# An antibody Fv at the surface of ribosomal protein bS6

The starting design was an antibody Fv modelled across a β-sheet and an adjoining loop of small ribosomal subunit protein bS6 from Microscilla.

Target sequence: MHLNNYETVFILTPVLSDEQIKDTVEKFQKILADNGAEIVHVDHWGMKKLAYPIKKKTSGVYTVVEFKAPSTIVKALETEYRRDERVMRHICIVLDKHAVAYNEKKRRKLSDKKVDEAATTEEK

Starting Fv: VH: EVQLVESGGGLVQPGGSLRLSCAASGFTFDDYVIHWVRQAPGKGLEWVASIYPGEGDTYYADSVKGRFTISADTSKNTAYLQMNSLRAEDTAVYYCARDDPSSSYGGFDYWGQGTLVTVSS VL: DIQMTQSPSSLSASVGDRVTITCRASQSILMFLAWYQQKPGKAPKLLIYSASRLQSGVPSRFSGSRSGTDFTLTISSLQPEDFATYYCQQFFNGQLTFGQGTKVEIK

Computed backbone of the complex, before any changes:
């Protein structure tokens, strides 16, 4: 079975507790795993402003997940997103090899920056 | 069939006012965000304002904030753009478009044909 | 504000050529990007949404991809009807910014 590389973003309502956010993220990780996905990385972007208000909310909690899966994953995942009222918006896209390489380089650079910041007391 | 039809464009002097209408049909009006996008002659596209009629949320480009007001009448499936204190740089074709805020879709999937607003002395 | 920089501003190509148009965001917008085609005197038409997903009714010769903040629209084999101006637009936050456009001319 051919596995594709995907990236998905889901945006949760800002009125959730930290535990509710954790539980929701874990739910979607389980949905991915149950549908044959290998999770590569989960990036918790946290609270961000929305492009425009959705259901009177101006912010949402962003989570980005990179994974490998059969192509059947997209319909399954998007069905579960639509069923969950905590999910305000979602997107899932196919990554090519260059996008995968870019994401790996970015994760490596971020790790290097954390080491540099510990050594030099840098302001952000 | 999804349709958006703009009307109300015309010639107006600087400092004047004009009200545009966007009549929608073929979809559940309250479920979509309606956008106004303008295009000055020979220029690119510029987003102007948005309304989510089912929730009443509005949003404006910085270039028009305080001068333009977007509104909607859900009983008529119509969005409006009230344009006040018009300037020459507001001269453009004004399009309305729709956007599904609740799905994996990003982008304005249906557009009207536009209405021309000319601001000139 | 998020700036969307398209390149090139214009290009000329022959029928059958592979055409690539690039749009760069000034900061991360994840995959919240769309591509539009606009023919003279007509409203824009959505081609690609969510950076890489083909809109219904759009020919499969059109495709979109993303690498970080760089987004690409590709026409695999240019047809005479593809003479148009192409715009990207971000939906990540704020001002729903369009790129400045790329005019594709057929030789």
């Amino acid at each position: 079975m051919h596995l594709n590389n995907y990236e998905t973003v889901f945006i949760l309502t800002p009125v959730l507790s930290d535990e509710q956010i954790k539980d929701t993220v874990e739910k979607f990780q389980k949905i991915l795993a149950d549908n044959g996905a290998e999770i590569v990385h989960v990036d918790h972007w946290g609270m961000k402003k929305l492009a425009y208000p959705i259901k009177k909310k101006t912010s949402g909690v962003y989570t980005v997940v990179e994974f490998k899966a059969p192509s059947t994953i997209v319909k399954a995942l998007e069905t579960e997103y639509r069923r969950d009222e905590r999910v305000m918006r979602h997107i899932c896209i196919v990554l090519d090899k260059h996008a995968v390489a870019y994401n790996e380089k970015k994760r490596r650079k971020l790790s290097d920056k954390k080491v540099d910041e510990a050594a030099t007391t840098e302001e952000k | 069939e999804v349709q958006l039809v703009e009307s109300g464009g015309g010639l107006v002097q600087p400092g004047g006012s004009l009200r545009l209408s966007c009549a929608a049909s073929g979809f559940t009006f309250d479920d979509y965000v309606i956008h106004w996008v303008r295009q000055a002659p020979g220029k690119g596209l510029e987003w102007v304002a948005s309304i989510y009629p089912g929730e009443g949320d509005t949003y404006y480009a910085d270039s028009v904030k305080g001068r333009f007001t977007i509104s909607a009448d859900t009983s008529k499936n119509t969005a409006y753009l009230q344009m006040n204190s018009l300037r020459a740089e507001d001269t453009a074709v004004y399009y309305c478009a729709r956007d599904d805020p609740s799905s994996s879709y990003g982008g304005f999937d249906y557009w009207g044909q536009g209405t021309l607003v000319t601001v000139s002395s | 504000d998020i700036q969307m920089t398209q390149s090139p501003s214009s290009l000329s190509a022959s029928v059958g050529d592979r055409v690539t148009i690039t749009c760069r965001a000034s900061q991360s917008i994840l995959m919240f990007l769309a591509w539009y085609q606009q023919k003279p005197g007509k409203a824009p038409k959505l081609l690609i949404y969510s950076a890489s997903r083909l809109q219904s009714g759009v020919p499969s010769r059109f495709s979109g991809s993303r690498s970080g903040t760089d987004f690409t629209l590709t026409i695999s084999s240019l047809q005479p009807e593809d003479f148009a101006t192409y715009y990207c637009q971000q939906f990540f936050n704020g001002q729903l910014t369009f790129g400045q456009g790329t005019k594709v001319e057929i030789k």

Light-chain L30, M31 and F92 covered a largely hydrophobic patch formed by target V9, W45, Y62, V64, I91 and I93, beside a salt bridge between light-chain R66 and target E7. The heavy chain gathered around the target loop from A51 to K56, particularly Y52. Numbering is sequential along each chain.

All structures and outcomes came from computational prediction, not from an assay. Each step changed the best design so far, called the reference, and was compared with it.

## The sheet and the neighbouring loop

In the first step, predicted binding after light-chain S50N was tentatively improved. This CDR-L2 serine had only grazed target I91 and I93, whereas asparagine packed against I91, probably helped by its longer reach. The change entered the reference.

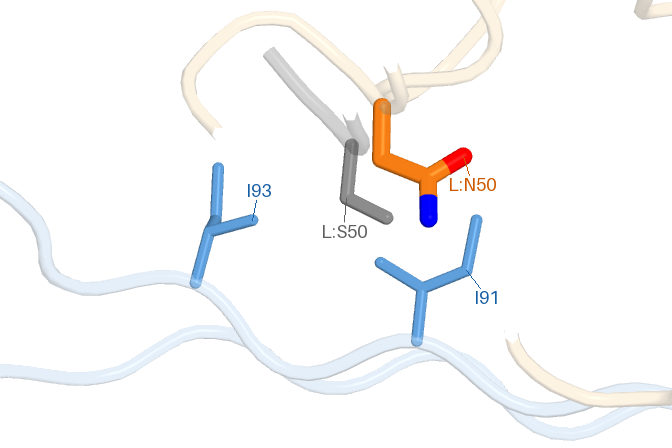
Light-chain S50N beside target I91 and I93, with the old side chain gray, the new one orange and target residues blue. Throughout, dashed lines are the polar contacts of just the one model drawn; only those that persist from model to model count as bonds in the text.

Predicted binding strength with heavy-chain S103N and light-chain F92L seemed lower than for the reference. In CDR-H3, asparagine lost the serine's hydrogen bonds to target H90 and its packing on R89, though it lay against H90. In CDR-L3, leucine kept target Y62 and made a backbone hydrogen bond with A51, but no longer reached W45. Either change could have been responsible, and both were dropped.

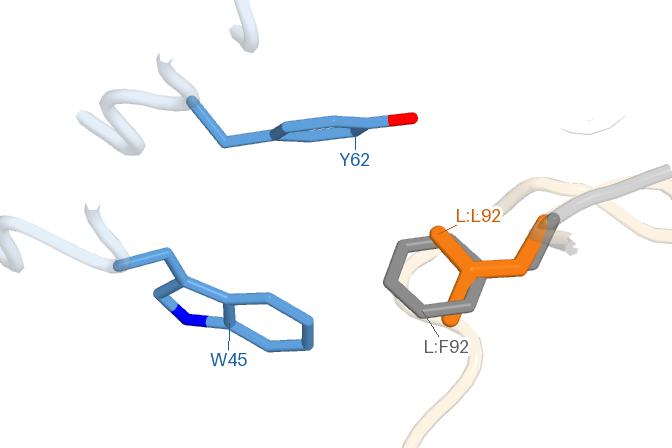
Light-chain F92L with target W45 and Y62.

Heavy-chain D57L with Y59I yielded a binder expected to grip the target about as firmly as the reference. In CDR-H2, leucine packed on target P53 as aspartate had, while isoleucine retained the tyrosine's contact with target Y52 but lost P53. Aliphatic side chains apparently sufficed here without adding anything, and the reference stood.

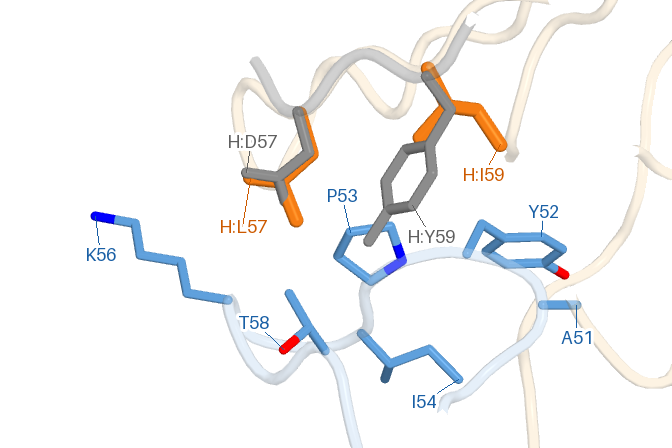
Heavy-chain D57L and Y59I among target A51, Y52, P53, I54, K56 and T58.

The variant with heavy-chain Y52G and light-chain F92M seemed, in the model, to bind about as strongly as the reference. Glycine gave up only faint contacts with target P53 and K55. Methionine, long and flexible, preserved packing on both target W45 and Y62, suggesting that an aromatic ring was not essential. Elsewhere, CDR-H3 gained contacts with target R89 and heavy-chain E55 left target K55. Neither change was kept.

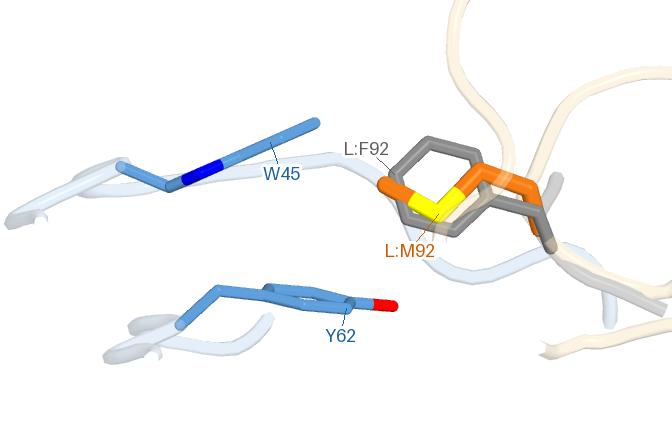
Light-chain F92M with target W45 and Y62.

The computed verdict on light-chain L96I was reduced binding. Both isomers merely brushed target A51, and nearby light-chain N93 and G94 even gained hydrogen bonds to the target backbone at K49 and L50. The contacts did not explain the decline, and the change was set aside.

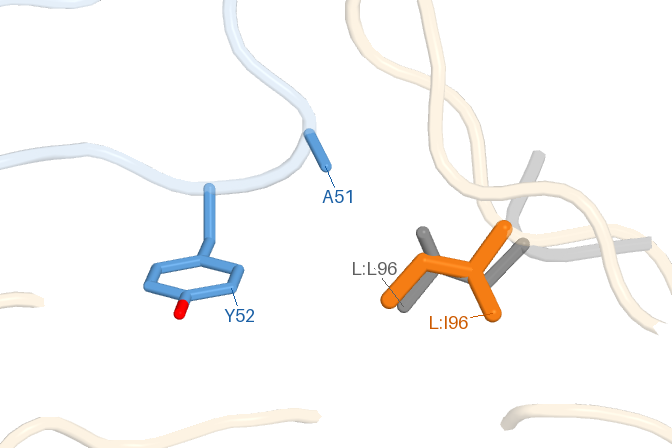
Light-chain L96I near target A51 and Y52.

## CDR-L2 and the edge of the sheet

The binder with heavy-chain H35N and light-chain S52N was expected to bind less avidly than the reference. Heavy-chain position 35 lost its slight touch on target Y52. The light-chain asparagine replaced a glancing contact with target I93 by a hydrogen bond to the backbone of V94, while light-chain F32 lost target Y62. The new bond evidently did not offset the pair's costs, and both were discarded.

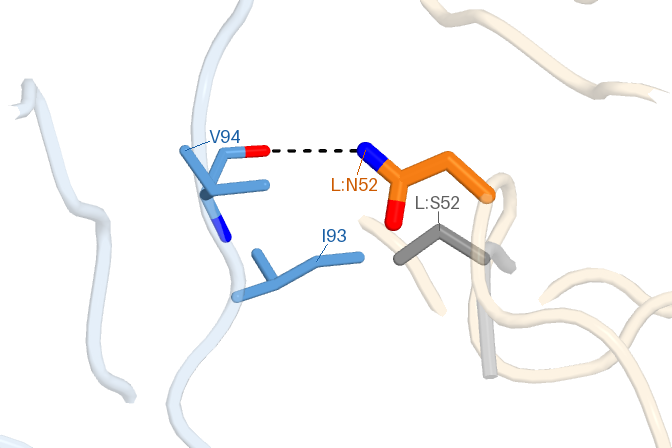
Light-chain S52N near target I93 and V94.

Predicted binding after light-chain S52L alone was sharply reduced. Where serine had just reached target I93, leucine left the model unable to place the binder reliably, so no new contacts could be read. This position may tolerate bulk poorly, and serine stayed.

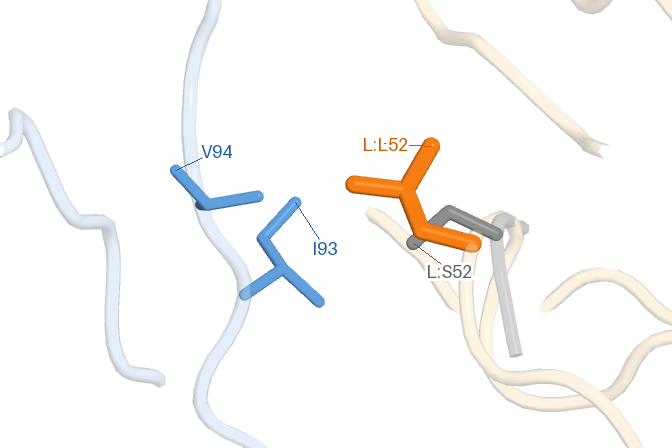
Light-chain S52L with target I93 and V94.

## CDR-H3 and the surrounding light-chain loops

Predicted binding strength with heavy-chain G107S and light-chain L96I seemed higher than for the reference. Position 107 made no stable target contact before or after, and position 96 still only brushed target A51. However, heavy-chain Y105 now packed on target A51 and hydrogen-bonded to the backbone of A51 and Y52, although light-chain L30 and F32 lost target Y62 and V9, respectively. Since L96I alone had been unfavorable, serine may have reshaped CDR-H3, by itself or together with the isoleucine. Both changes were carried forward.

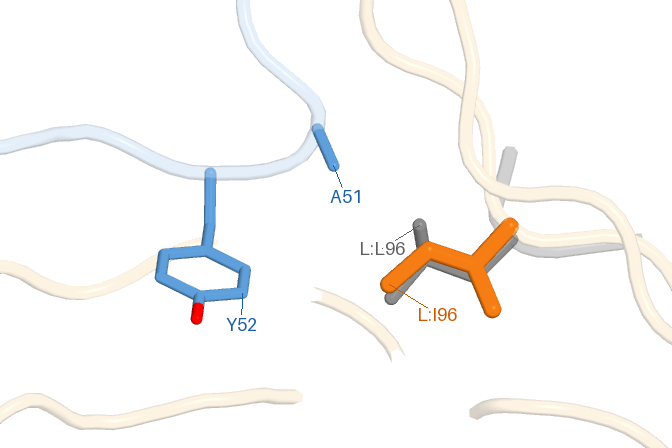
Light-chain L96I beside target A51 and Y52.

Heavy-chain G106F yielded a binder predicted to grip less firmly than this new reference. Glycine had scarcely touched target Y52. Phenylalanine packed on target R89 and I91, but neighbouring heavy-chain Y105 lost its newly acquired packing and hydrogen bonds. Glycine's small size or backbone freedom probably let that tyrosine settle, and it was retained.

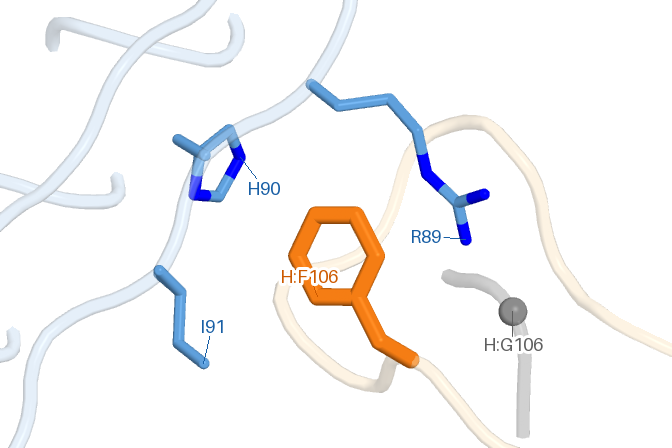
Heavy-chain G106F near target R89, H90 and I91, with the old binder laid onto the new pose.

It seemed from the prediction that heavy-chain T58K with light-chain N93I bound less strongly than the reference. Lysine lost the threonine's marginal contact with target P53. Isoleucine packed on target K49 but lost the hydrogen bond to its backbone, which a hydrocarbon side chain cannot supply. Heavy-chain Y105 also withdrew from target A51. The causes could not be separated, and neither change was kept.

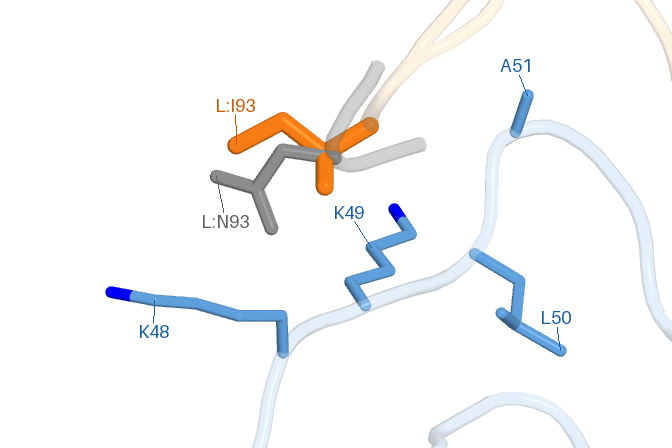
Light-chain N93I beside target K48, K49, L50 and A51.

For light-chain F32L with S52A, the computed verdict was reduced binding. The CDR-L1 phenylalanine had packed on target Y62 and I91, whereas leucine only grazed I91, and alanine lost the serine's faint contact with I93. Light-chain F91 gained target A51, but thinner coverage of the hydrophobic patch plausibly outweighed this. The pair was dropped.

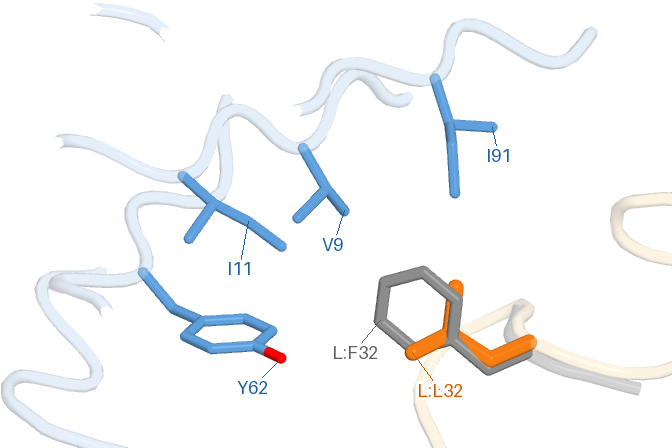
Light-chain F32L among target V9, I11, Y62 and I91.

## The charged margins

The binder with heavy-chain E55Y and light-chain S28R was expected to bind more avidly than the reference. Tyrosine preserved the glutamate's packing on target K55 and backbone hydrogen bond to K56. Arginine kept the serine's contact with target W45, added a salt bridge to D43 and packed against K106 despite their like charges. Light-chain F91 gained target A51, while heavy-chain Y105 lost its hydrogen bond to target Y52. Both changes were adopted, with their separate contributions unresolved.

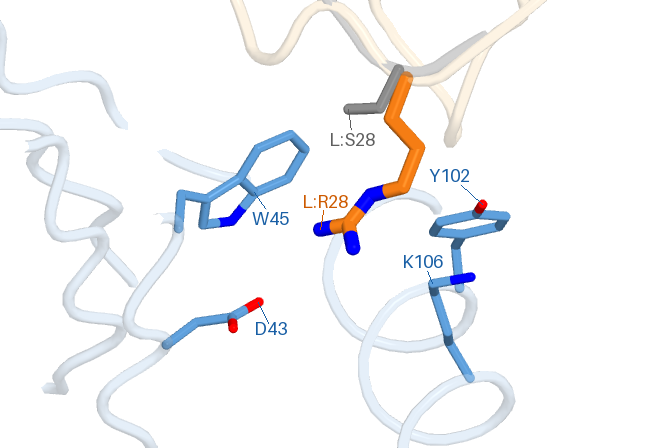
Light-chain S28R among target D43, W45, Y102 and K106.

Predicted binding after light-chain R28S and N93I was tentatively reduced. Restoring serine removed the contacts with target D43 and K106, leaving W45. Isoleucine again traded the hydrogen bond to target K49 for packing, and also lost K48. Its presence in two unfavorable pairs cast suspicion on N93I without isolating it. The reference stood.

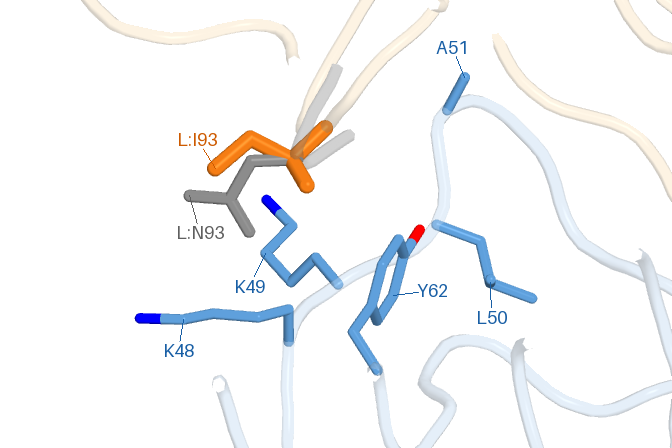
Light-chain N93I with target K48, K49, L50, A51 and Y62.

Predicted binding strength for light-chain R28N seemed level with the reference. Asparagine packed on target W45 but lost D43 and K106. The salt bridge therefore appeared dispensable, perhaps because repulsion from K106 had offset it. Arginine was retained.

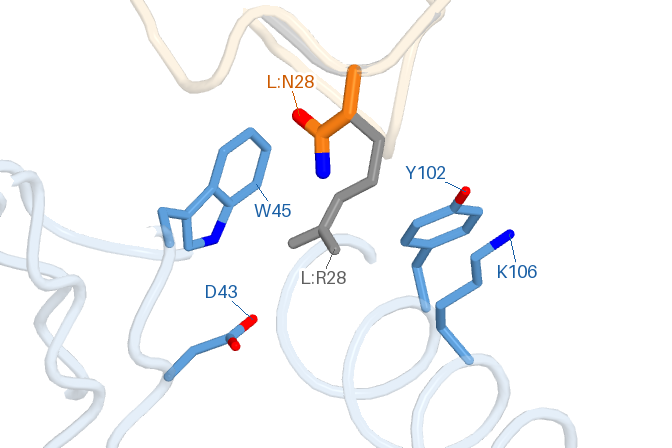
Light-chain R28N among target D43, W45, Y102 and K106.

Heavy-chain D57V with light-chain R28E yielded a binder modelled to grip less firmly than the reference. Aspartate by now formed a salt bridge with target K56 and hydrogen bonds to the backbone of K55 and K56, whereas valine kept only P53. Heavy-chain Y55 also lost its bond to target K56. Glutamate stayed on target W45 and swapped the D43 salt bridge for one with K106. Lost polar contacts on the loop, or an acid near target D43, could explain the result, and both changes were discarded.

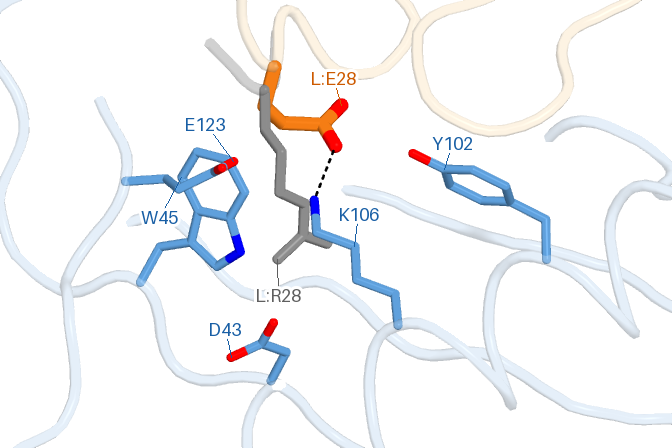
Light-chain R28E with target D43, W45, Y102, K106 and E123.

## What the target asks of a binder

The best design combined heavy-chain E55Y and G107S with light-chain S28R, S50N and L96I. Its predicted binding was far better than the starting design's, with moderate confidence in the modelled interface.

Final Fv: VH: EVQLVESGGGLVQPGGSLRLSCAASGFTFDDYVIHWVRQAPGKGLEWVASIYPGYGDTYYADSVKGRFTISADTSKNTAYLQMNSLRAEDTAVYYCARDDPSSSYGSFDYWGQGTLVTVSS VL: DIQMTQSPSSLSASVGDRVTITCRASQRILMFLAWYQQKPGKAPKLLIYNASRLQSGVPSRFSGSRSGTDFTLTISSLQPEDFATYYCQQFFNGQITFGQGTKVEIK

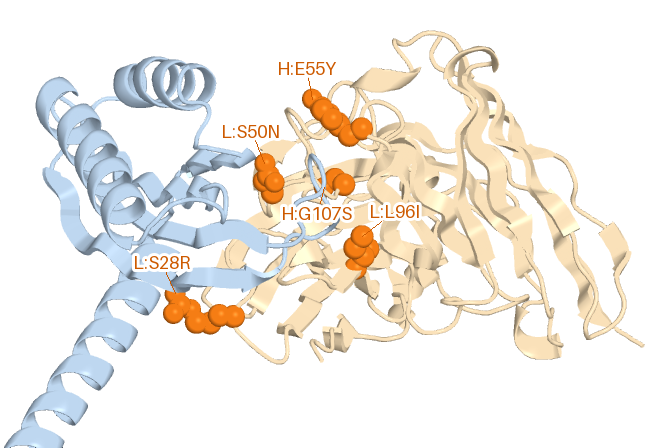
The final complex, with the target pale blue, the binder pale orange and side chains that differ from the start as orange spheres.

On the sheet, the predictions favored broad hydrophobic coverage by light-chain L30, M31, F32 and F92, with methionine a possible alternative at 92. Light-chain N50 against target I91 was the only gain traced to a single change. Light-chain R66 paired with target E7, while position 28 accepted arginine or asparagine against target W45.

On the loop, they favored aromatic packing and hydrogen bonding. Heavy-chain V33, H35, Y59, D99 and Y105 surrounded target Y52, heavy-chain Y55 and D57 engaged K55 and K56, and light-chain N93 and G94 bonded to the backbone of K49 and L50. Heavy-chain G106 and S107 appeared to support Y105 indirectly.

The predictions argued against bulk at light-chain 52 or heavy-chain 106, and against light-chain L96I without heavy-chain G107S. Less certainly, since these changes came in pairs, they disfavored leucine at light-chain 32 or 92 and isoleucine at light-chain 93.